Substitutions in an antibody Fv against ribosomal RNA large subunit methyltransferase H

The starting design was an antibody Fv modelled across helices, strands and loops of ribosomal RNA large subunit methyltransferase H from Betaproteobacteria. All structures and binding effects here were computed, and none was measured. Numbering is sequential along each chain.

Target: MARLHVLAVSARLPDWAEAACADYARRMPRGYEVARIAIRNGKRLHAALPKGARLVALDERGKDFTTAQFSALLNIETAFVIGGPDGLDEGIKRQSALLLRVSSLTLPHALAQVVLMEQLYRAATLLTGHPYHRS

Starting design: VH: QVQLQESGPGLVKPSQTLSLTCSFSGFSLSDSLVAVGWIRQPSGKGLEWLAHIYYDDVKYYNPSLKSRLTISKDTSKNQVSLKITSVTAADTAVYFCARSNGTVNAFDSWGQGTLVTVSS VL: DIQMTQSTSSLSASVGDRVTITCRASQSIRGVLNWYQQKPGKAVKLLIYWDIFLHSGVPSRFSGSGSGTDYTLTISSLQQEDFATYFCQQRYSESWTFGQGTKLEIK

This is the structural model for those sequences.
């Protein structure tokens, strides 16, 4: 059974983004629960990384995945890491199994978090057979 | 087009230092999370990872060989070098260099290899 | 250091066969495992990265699976060009160890 983590180095999210992220997290299918952790200081991110999870860093130079390919990442405990305005530390990126790009277009940090949460929900509904994904 | 090519001495006498150079094109060792690694294969044996060096000069070595290995890069020449000190017949192998693509965390492009024989 | 063991050093099979090649890690590697193909006189090729994703240009008859310490490469219908030696590699640690290889031979 997979456990999912989203660690974001960010200032407080705007109310709309926080509401959207919380809504997707609440709706996650059983067995695909997402723990969301906001990291205010990028230096503290290393200590917050889960020890047993596969790390996936969000990066604008990362690999594009289809929904089907993205859903395959949920097969084991996985931590998705989102950097702040200065990006992620190179050590964390080096430690990551994957650099993931969520869009070929530049997204603001808050929208990128919302997009990630929506894609996690879509992937989990694909794996559990819910009609939301429509793929 | 990514290409890597190994060059080395062909024949080295025991106790000497083996020096290898990987020359590459189609990528830069200044790209984020890119690394170049060295792998060897003794005749009829498997692949043995030796060392790798990242774009930012962070280096990792095979622990069983670490005292004899030195990896370095020359970014301006698109080259990565490996030295192995105090060689013996056990160091006879085909030596490969390969690019590690940080986006997929794998050796996705390999050179053809160069044979090095350690013999008196 | 994480040891990678391919318990079968050589495997014989016929064109059209379904073939599985196994790889075991000395500790959990959390799916951070690659598969490579080596043919004599040819450059080594990446087949599969992160256990399950096909590298560009790799035929769909190749697949990977596994978890924890145990991983398999499967060829669903063996073709003549698939006779080669196959290596697994872990990338969970920065000591990028390979398995010793499994040679797949005709017959």
């Amino acid at each position: 059974m997979a456990r999912l983590h989203v660690l974001a180095v960010s200032a407080r999210l705007p109310d709309w983004a926080e509401a959207a992220c919380a809504d997707y997290a609440r709706r996650m299918p059983r067995g695909y629960e997402v723990a969301r952790i906001a990291i205010r200081n990028g230096k503290r991110l290393h200590a917050a990384l889960p020890k047993g999870a596969r790390l996936v860093a969000l990066d604008e130079r990362g690999k594009d995945f289809t929904t089907a390919q993205f859903s395959a990442l949920l097969n084991i405990e996985t931590a998705f890491v989102i950097g702040g305005p200065d990006g992620l530390d190179e050590g964390i990126k080096r430690q990551s199994a994957l650099l993931l790009r969520v869009s070929s277009l530049t997204l603001p940090h808050a929208l990128a978090q919302v997009v990630l949460m929506e894609q996690l929900y879509r992937a989990a509904t694909l794996l559990t057979g819910h009609p939301y994904h429509r793929s | 087009q990514v290409q890597l090519q190994e060059s080395g001495p062909g024949l080295v006498k025991p106790s000497q230092t083996l020096s290898l150079t990987c020359s590459f094109s189609g990528f830069s060792l200044s790209d984020s999370l890119v690394a170049v690694g060295w792998i060897r294969q003794p005749s009829g044996k498997g692949l043995e990872w030796l060392a790798h060096i990242y774009y930012d000069d962070v280096k990792y070595y095979n622990p069983s060989l670490k005292s004899r290995l030195t990896i370095s890069k020359d970014t301006s020449k698109n080259q990565v070098s490996l030295k192995i000190t105090s060689v013996t017949a056990a160091d006879t192998a085909v030596y490969f260099c390969a690019r590690s693509n940080g986006t997929v965390n794998a050796f996705d492009s390999w050179g053809q290899g160069t044979l090095v024989t350690v013999s008196s | 250091d994480i040891q990678m063991t391919q318990s079968t050093s050589s495997l014989s099979a016929s064109v059209g066969d379904r073939v599985t090649i196994t790889c075991r890690a000395s500790q959990s590697i959390r799916g951070v495992l690659n598969w490579y193909q080596q043919k004599p006189g040819k450059a080594v090729k990446l087949l599969i990265y992160w256990d399950i994703f096909l590298h560009s240009g790799v035929p769909s008859r190749f697949s990977g699976s596994g978890s924890g310490t145990d991983y398999t490469l499967t060829i669903s219908s063996l073709q003549q060009e698939d006779f080669a030696t196959y290596f697994c590699q872990q990338r969970y640690s920065e000591s990028w160890t390979f398995g010793q290889g499994t040679k797949l031979e005709i017959k």

Heavy CDR-H1 and CDR-H2 met the target helix carrying Glu90 and Arg94, while CDR-H3 lay against target Gly62 and Lys63. Light CDR-L1 reached target Gly52, and CDR-L2 covered a largely nonpolar patch including target Phe65, Leu73 and Leu98. This design was the first template, meaning the running best on which each variant was built and against which it was judged.

The first variant was heavy Asp56→Tyr + heavy Gly102→Pro. The aspartate had formed a salt bridge with target Arg94, and the glycine had grazed target Leu99. Predicted binding was much weaker. No reliable pose emerged, so either the lost charge pair or a stiffened CDR-H3 could have been responsible.

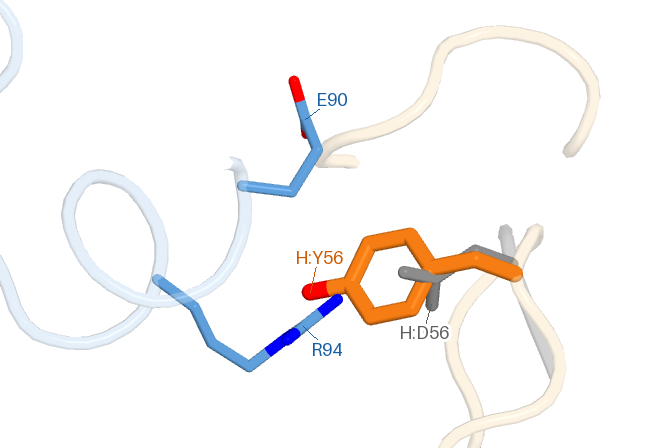
Heavy Asp56→Tyr overlaid on the template's pose near target Glu90 and Arg94, with the old side chain gray, the new one orange and target residues blue. Dashes in these pictures mark polar contacts in a single prediction; the text goes by what most predictions agree on, which may be fewer bonds.

Heavy Asp56→Asn changed only the salt-bridge partner of target Arg94. This variant was predicted to bind far worse and could not be placed with confidence. Asparagine is about the size of aspartate but neutral, which suggested that the negative charge mattered.

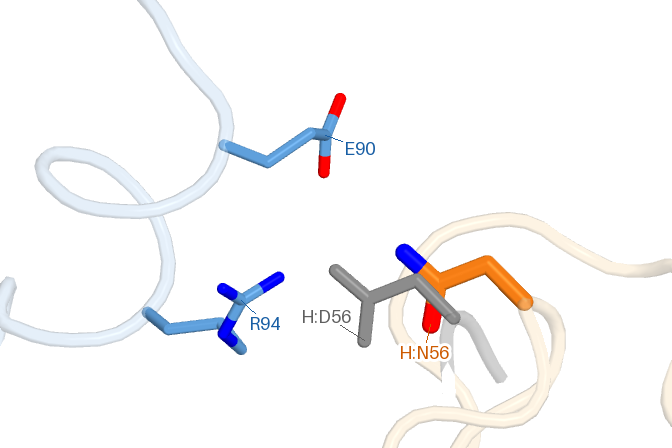
Heavy Asp56→Asn beside target Glu90 and Arg94.

Heavy Ser32→Tyr + light Ile52→Glu replaced a serine hydrogen-bonded to target Glu90 and an isoleucine resting on target Ala72. The pair was expected to hurt greatly. Its pose was uncertain, leaving crowding by tyrosine and a charge on a nonpolar surface as possible causes.

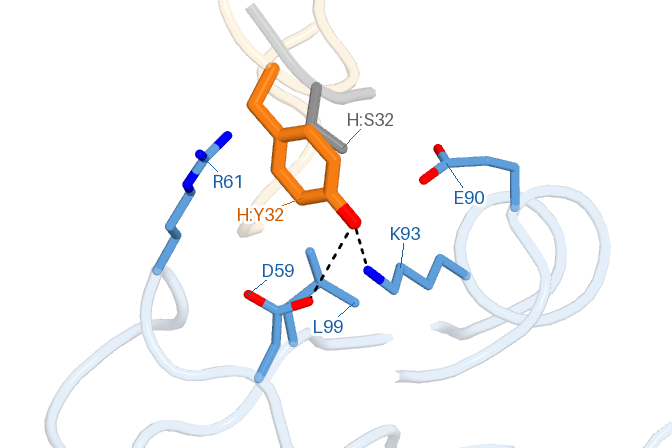
Heavy Ser32→Tyr among target Arg61, Glu90, Lys93 and Leu99.

Light Gly31→Leu added a side chain where glycine had just brushed target Ile76. Predicted binding was weaker, with no dependable pose. Leucine may have been too large, or the loop may have needed glycine's backbone freedom.

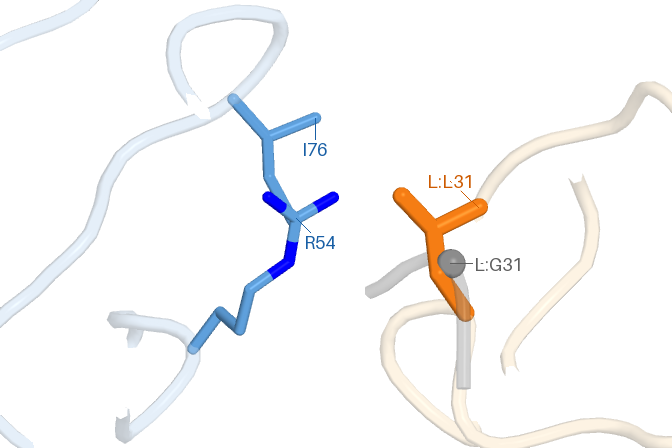
Light Gly31→Leu near target Arg54 and Ile76.

In heavy Tyr54→Glu + light Ile52→Tyr, the old residues had lain against target Arg94 and Ala72, respectively. The variant was predicted to bind much worse, and its placement was unresolved. An acid may have been a poor replacement for a ring lying along arginine, or the new tyrosine may not have fitted.

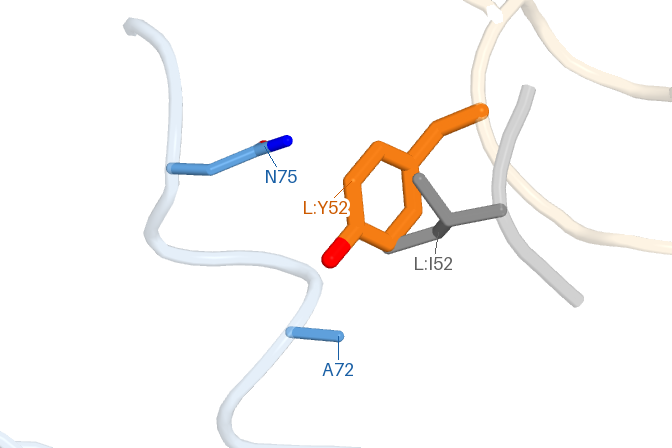
Light Ile52→Tyr near target Ala72 and Asn75.

Heavy Val104→Gln + light Glu94→Tyr altered two marginal residues, the valine near target Lys63 and Ala97 and the glutamate near target Arg94. Predicted binding was about the same, and the template stayed. The tyrosine settled against target Arg94, the glutamine found no lasting partner, and heavy Tyr55 lost its packing with target Glu90. Small gains and losses may have cancelled.

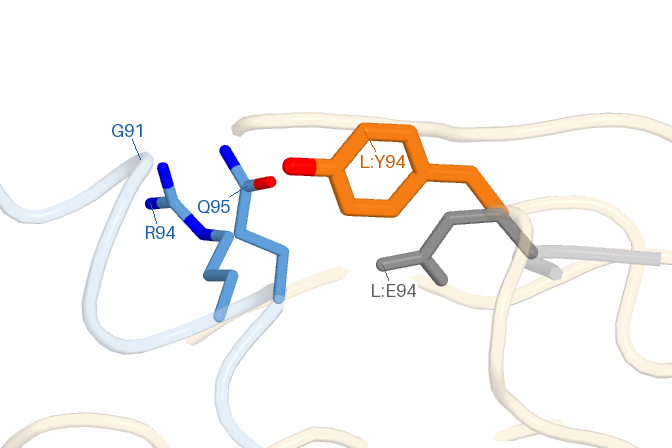
Light Glu94→Tyr with target Gly91, Arg94 and Gln95.

Next came light Trp50→Glu + light Tyr92→Phe. The tryptophan had covered target Ala97 and Leu98 and hydrogen-bonded to the Ala97 backbone, while the tyrosine had skimmed target Lys51. The pair was expected to make little difference and was not kept. The glutamate formed a salt bridge with target Arg54, the phenylalanine had no steady contact, and heavy Asn105 gained a backbone hydrogen bond with target Ala97. These polar contacts perhaps offset the lost ring.

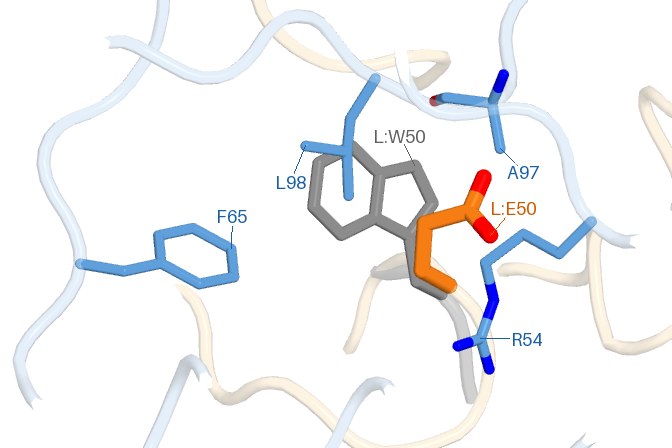
Light Trp50→Glu with target Arg54, Phe65, Ala97 and Leu98.

Heavy Thr103→Glu + light Arg30→Asn exchanged a threonine against target Gly62 and Lys63 and an arginine hydrogen-bonded to the target Gly52 backbone. Predicted binding hardly moved, so the template stood. Asparagine preserved the hydrogen bond, and glutamate touched target Lys63 without forming a salt bridge, so the pair apparently added little.

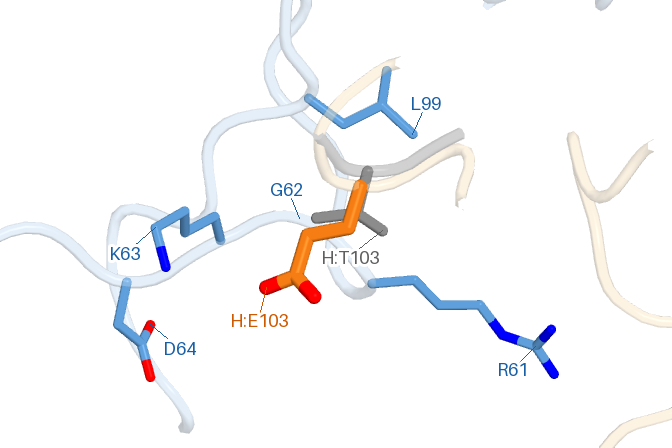
Heavy Thr103→Glu beside target Arg61, Gly62 and Lys63.

Light Phe53→Val replaced a ring nestled among target Phe65, Gln69, Ala72 and Leu73. The variant was predicted to bind worse and gave no trustworthy pose. Valine is also nonpolar but was probably too short to fill this patch.

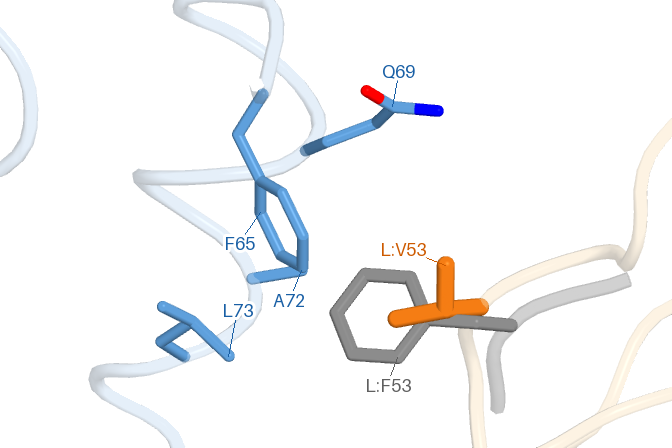
Light Phe53→Val among target Phe65, Gln69, Ala72 and Leu73.

Light Arg30→Gln changed the residue that leaned on target Gly52 and hydrogen-bonded to its backbone. Predicted binding was stronger, and this became the template. Glutamine kept the hydrogen bond. Shedding positive charge near target Arg54 may have helped, but asparagine had done so without a gain, so glutamine's length or that earlier variant's second substitution may also have mattered.

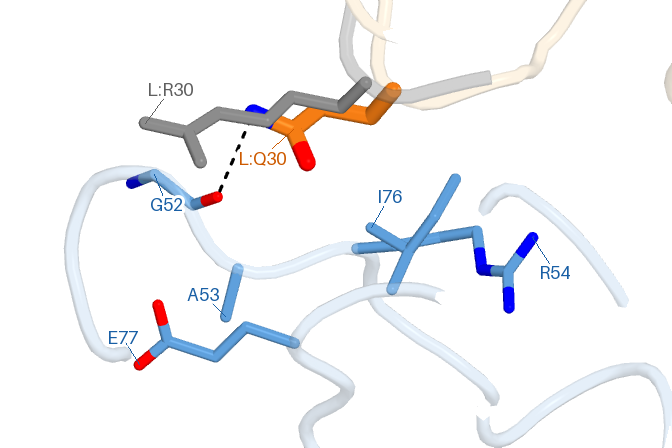
Light Arg30→Gln near target Gly52, Ala53 and Arg54.

Heavy Asn105→Arg lengthened a residue in faint contact with target Ser96 and Ala97. It was expected neither to help nor to hurt appreciably, and was not retained. The arginine hydrogen-bonded to the backbone of target Lys93, Arg94 and Ser96. The cost of ordering and desolvating a long, charged side chain may have consumed that gain.

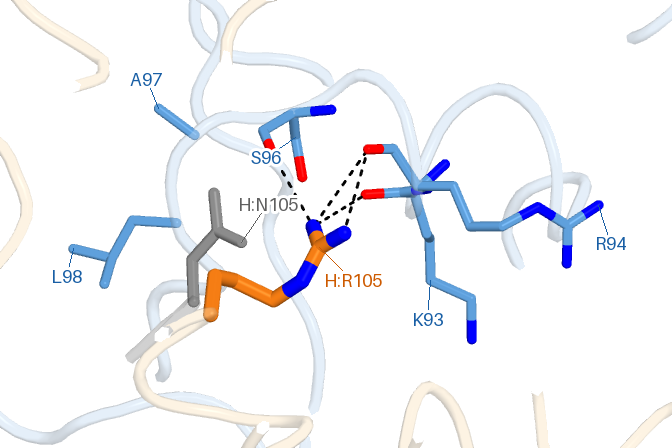
Heavy Asn105→Arg with target Lys93, Arg94, Ser96 and Ala97.

In heavy Tyr55→Lys + light Arg91→Val, the tyrosine had hydrogen-bonded to target Glu90, whereas the arginine had no stable target contact. The variant was predicted to bind better and became the template. Neither new residue held the target steadily, but heavy Asp31 gained a salt bridge with target Arg61 and heavy Val104 reached target Leu98, while heavy Leu33 and Val58 lost packing. The benefit seemed indirect and could not be assigned to either substitution.

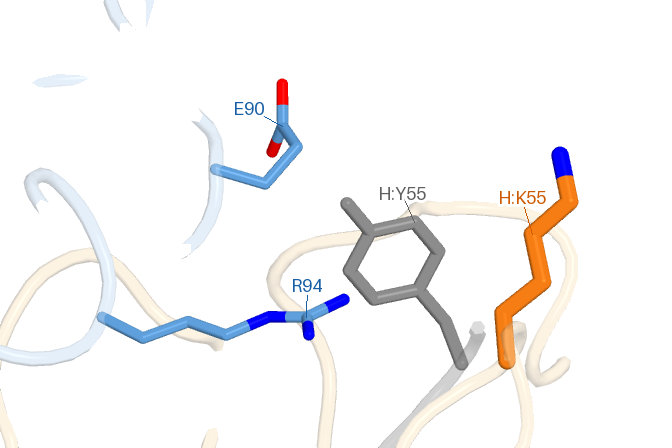
Heavy Tyr55→Lys near target Glu90 and Arg94.

Light Tyr49→Gln + light Trp50→Leu removed neighbouring rings. The framework tyrosine had rested on target Lys63, and in this template the tryptophan had spanned target Arg54, Leu55, Val56, Leu73, Ala97 and Leu98. The pair was expected to help and was carried forward. Leucine retained target Ala97 and Leu98, while glutamine scarcely reached Lys63. The reduced contacts did not explain the gain.

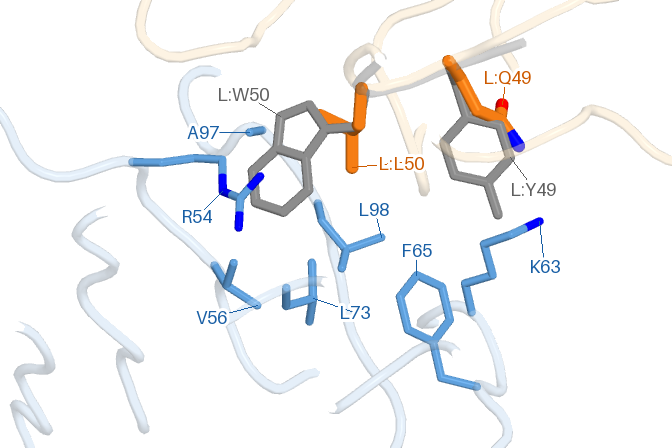
Light Tyr49→Gln + light Trp50→Leu with target Arg54, Lys63, Ala97 and Leu98.

Heavy Lys55→His + light Gln49→Tyr replaced a lysine without a steady partner and the glutamine at the edge of target Lys63. Predicted binding was stronger, making this the template. The restored tyrosine lay on target Lys63, as did heavy Val104, while histidine only brushed target Glu90 and Arg94 and heavy Ser32 lost its hydrogen bonds to them. Better packing around the target lysine was a plausible cause, though neither substitution was tested alone.

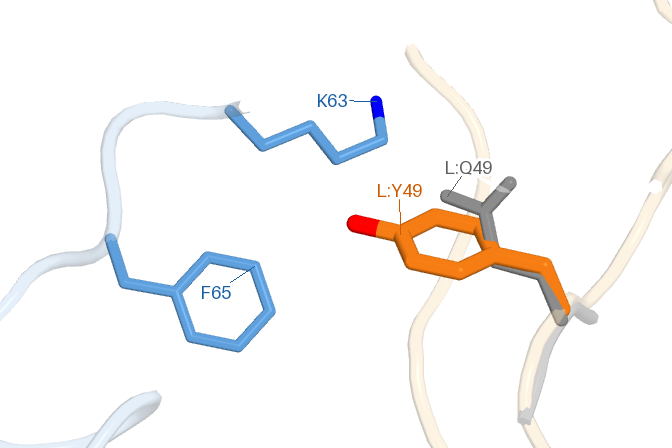
Light Gln49→Tyr beside target Lys63 and Phe65.

Heavy Asn105→Met + light Phe53→Gly changed an asparagine by then hydrogen-bonded to the target Arg94 backbone, and the ring on target Phe65, Gln69, Ala72 and Leu73. The variant was predicted to bind far worse. Methionine lay along target Gln95, Ser96 and Ala97, but glycine made no lasting contact. Given the valine result, the emptied patch was the likelier cause.

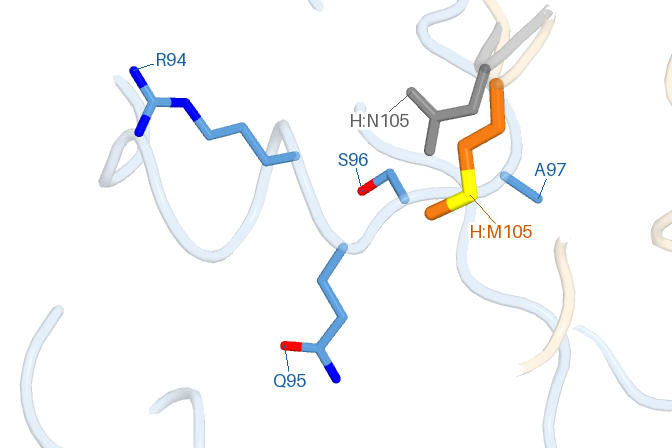
Heavy Asn105→Met with target Arg94, Gln95, Ser96 and Ala97.

Heavy Asp56→Asn was then made on the current template, where the aspartate still paired with target Arg94. Predicted binding was again much weaker, with no reliable pose. The changes elsewhere had apparently not relieved the need for this charge.

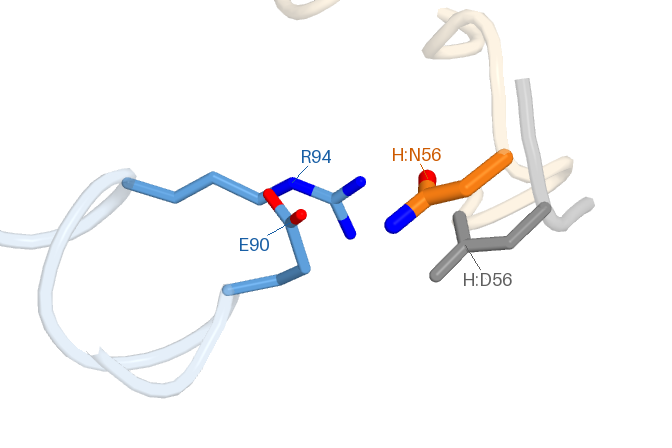
Heavy Asp56→Asn overlaid on the template's pose near target Glu90 and Arg94.

Light Leu50→Trp + light Phe53→Leu altered the leucine on target Ala97 and Leu98 and the ring on the target Phe65 patch. The pair was expected to hurt substantially. Tryptophan added contacts with target Arg54, Val56 and Leu73, but the new leucine held only target Phe65. Extra bulk nearby seemingly could not replace the phenylalanine, and the tryptophan may have carried its own cost.

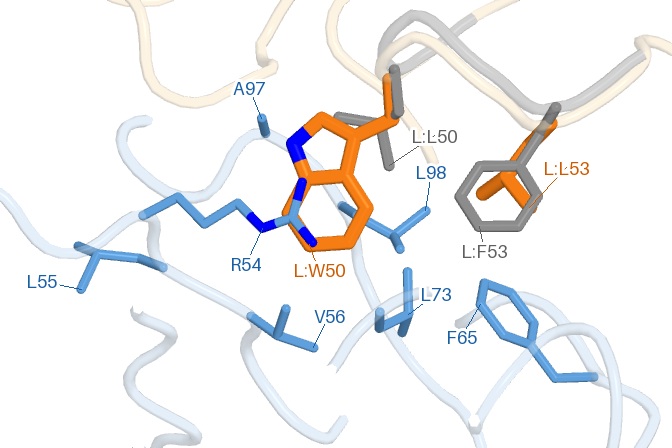
Light Leu50→Trp + light Phe53→Leu with target Arg54, Phe65, Leu73 and Leu98.

The best design overall carried heavy Tyr55→His + light Arg30→Gln + light Trp50→Leu + light Arg91→Val. It was predicted to bind far better than the start, with a confidently modelled interface.

Final design: VH: QVQLQESGPGLVKPSQTLSLTCSFSGFSLSDSLVAVGWIRQPSGKGLEWLAHIYHDDVKYYNPSLKSRLTISKDTSKNQVSLKITSVTAADTAVYFCARSNGTVNAFDSWGQGTLVTVSS VL: DIQMTQSTSSLSASVGDRVTITCRASQSIQGVLNWYQQKPGKAVKLLIYLDIFLHSGVPSRFSGSGSGTDYTLTISSLQQEDFATYFCQQVYSESWTFGQGTKLEIK

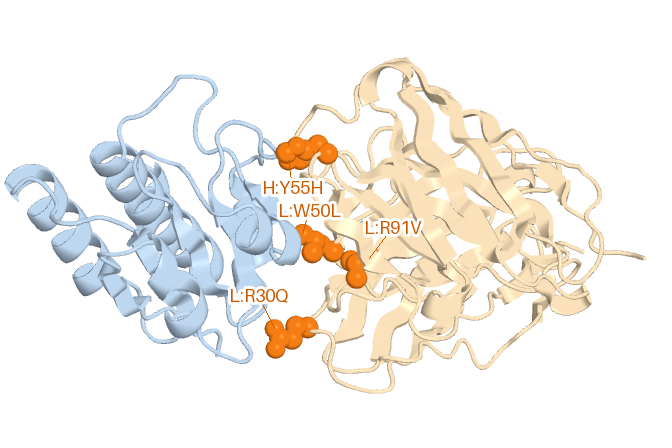
The final complex, with the target pale blue, the binder pale orange and side chains that differ from the start as orange spheres.

The predictions most clearly favored a negative charge at heavy 56 facing target Arg94, and phenylalanine at light 53 against target Phe65, Gln69, Ala72 and Leu73. They also favored glutamine at light 30, bonding to the backbone of target Gly52 and Arg54. Supporting contacts, not tested singly, came from heavy Asp31 on target Arg61, heavy Tyr54 on target Arg94, light Tyr49 and CDR-H3 on target Lys63, and the nonpolar light Leu50 on target Ala97 and Leu98. The predictions argued against neutralizing heavy Asp56, shrinking light Phe53 or putting leucine at light 31. Less certainly, because the substitutions came in pairs, they disfavored disturbing heavy Ser32, heavy Tyr54 or light Ile52. Added contacts alone did not reliably strengthen predicted binding.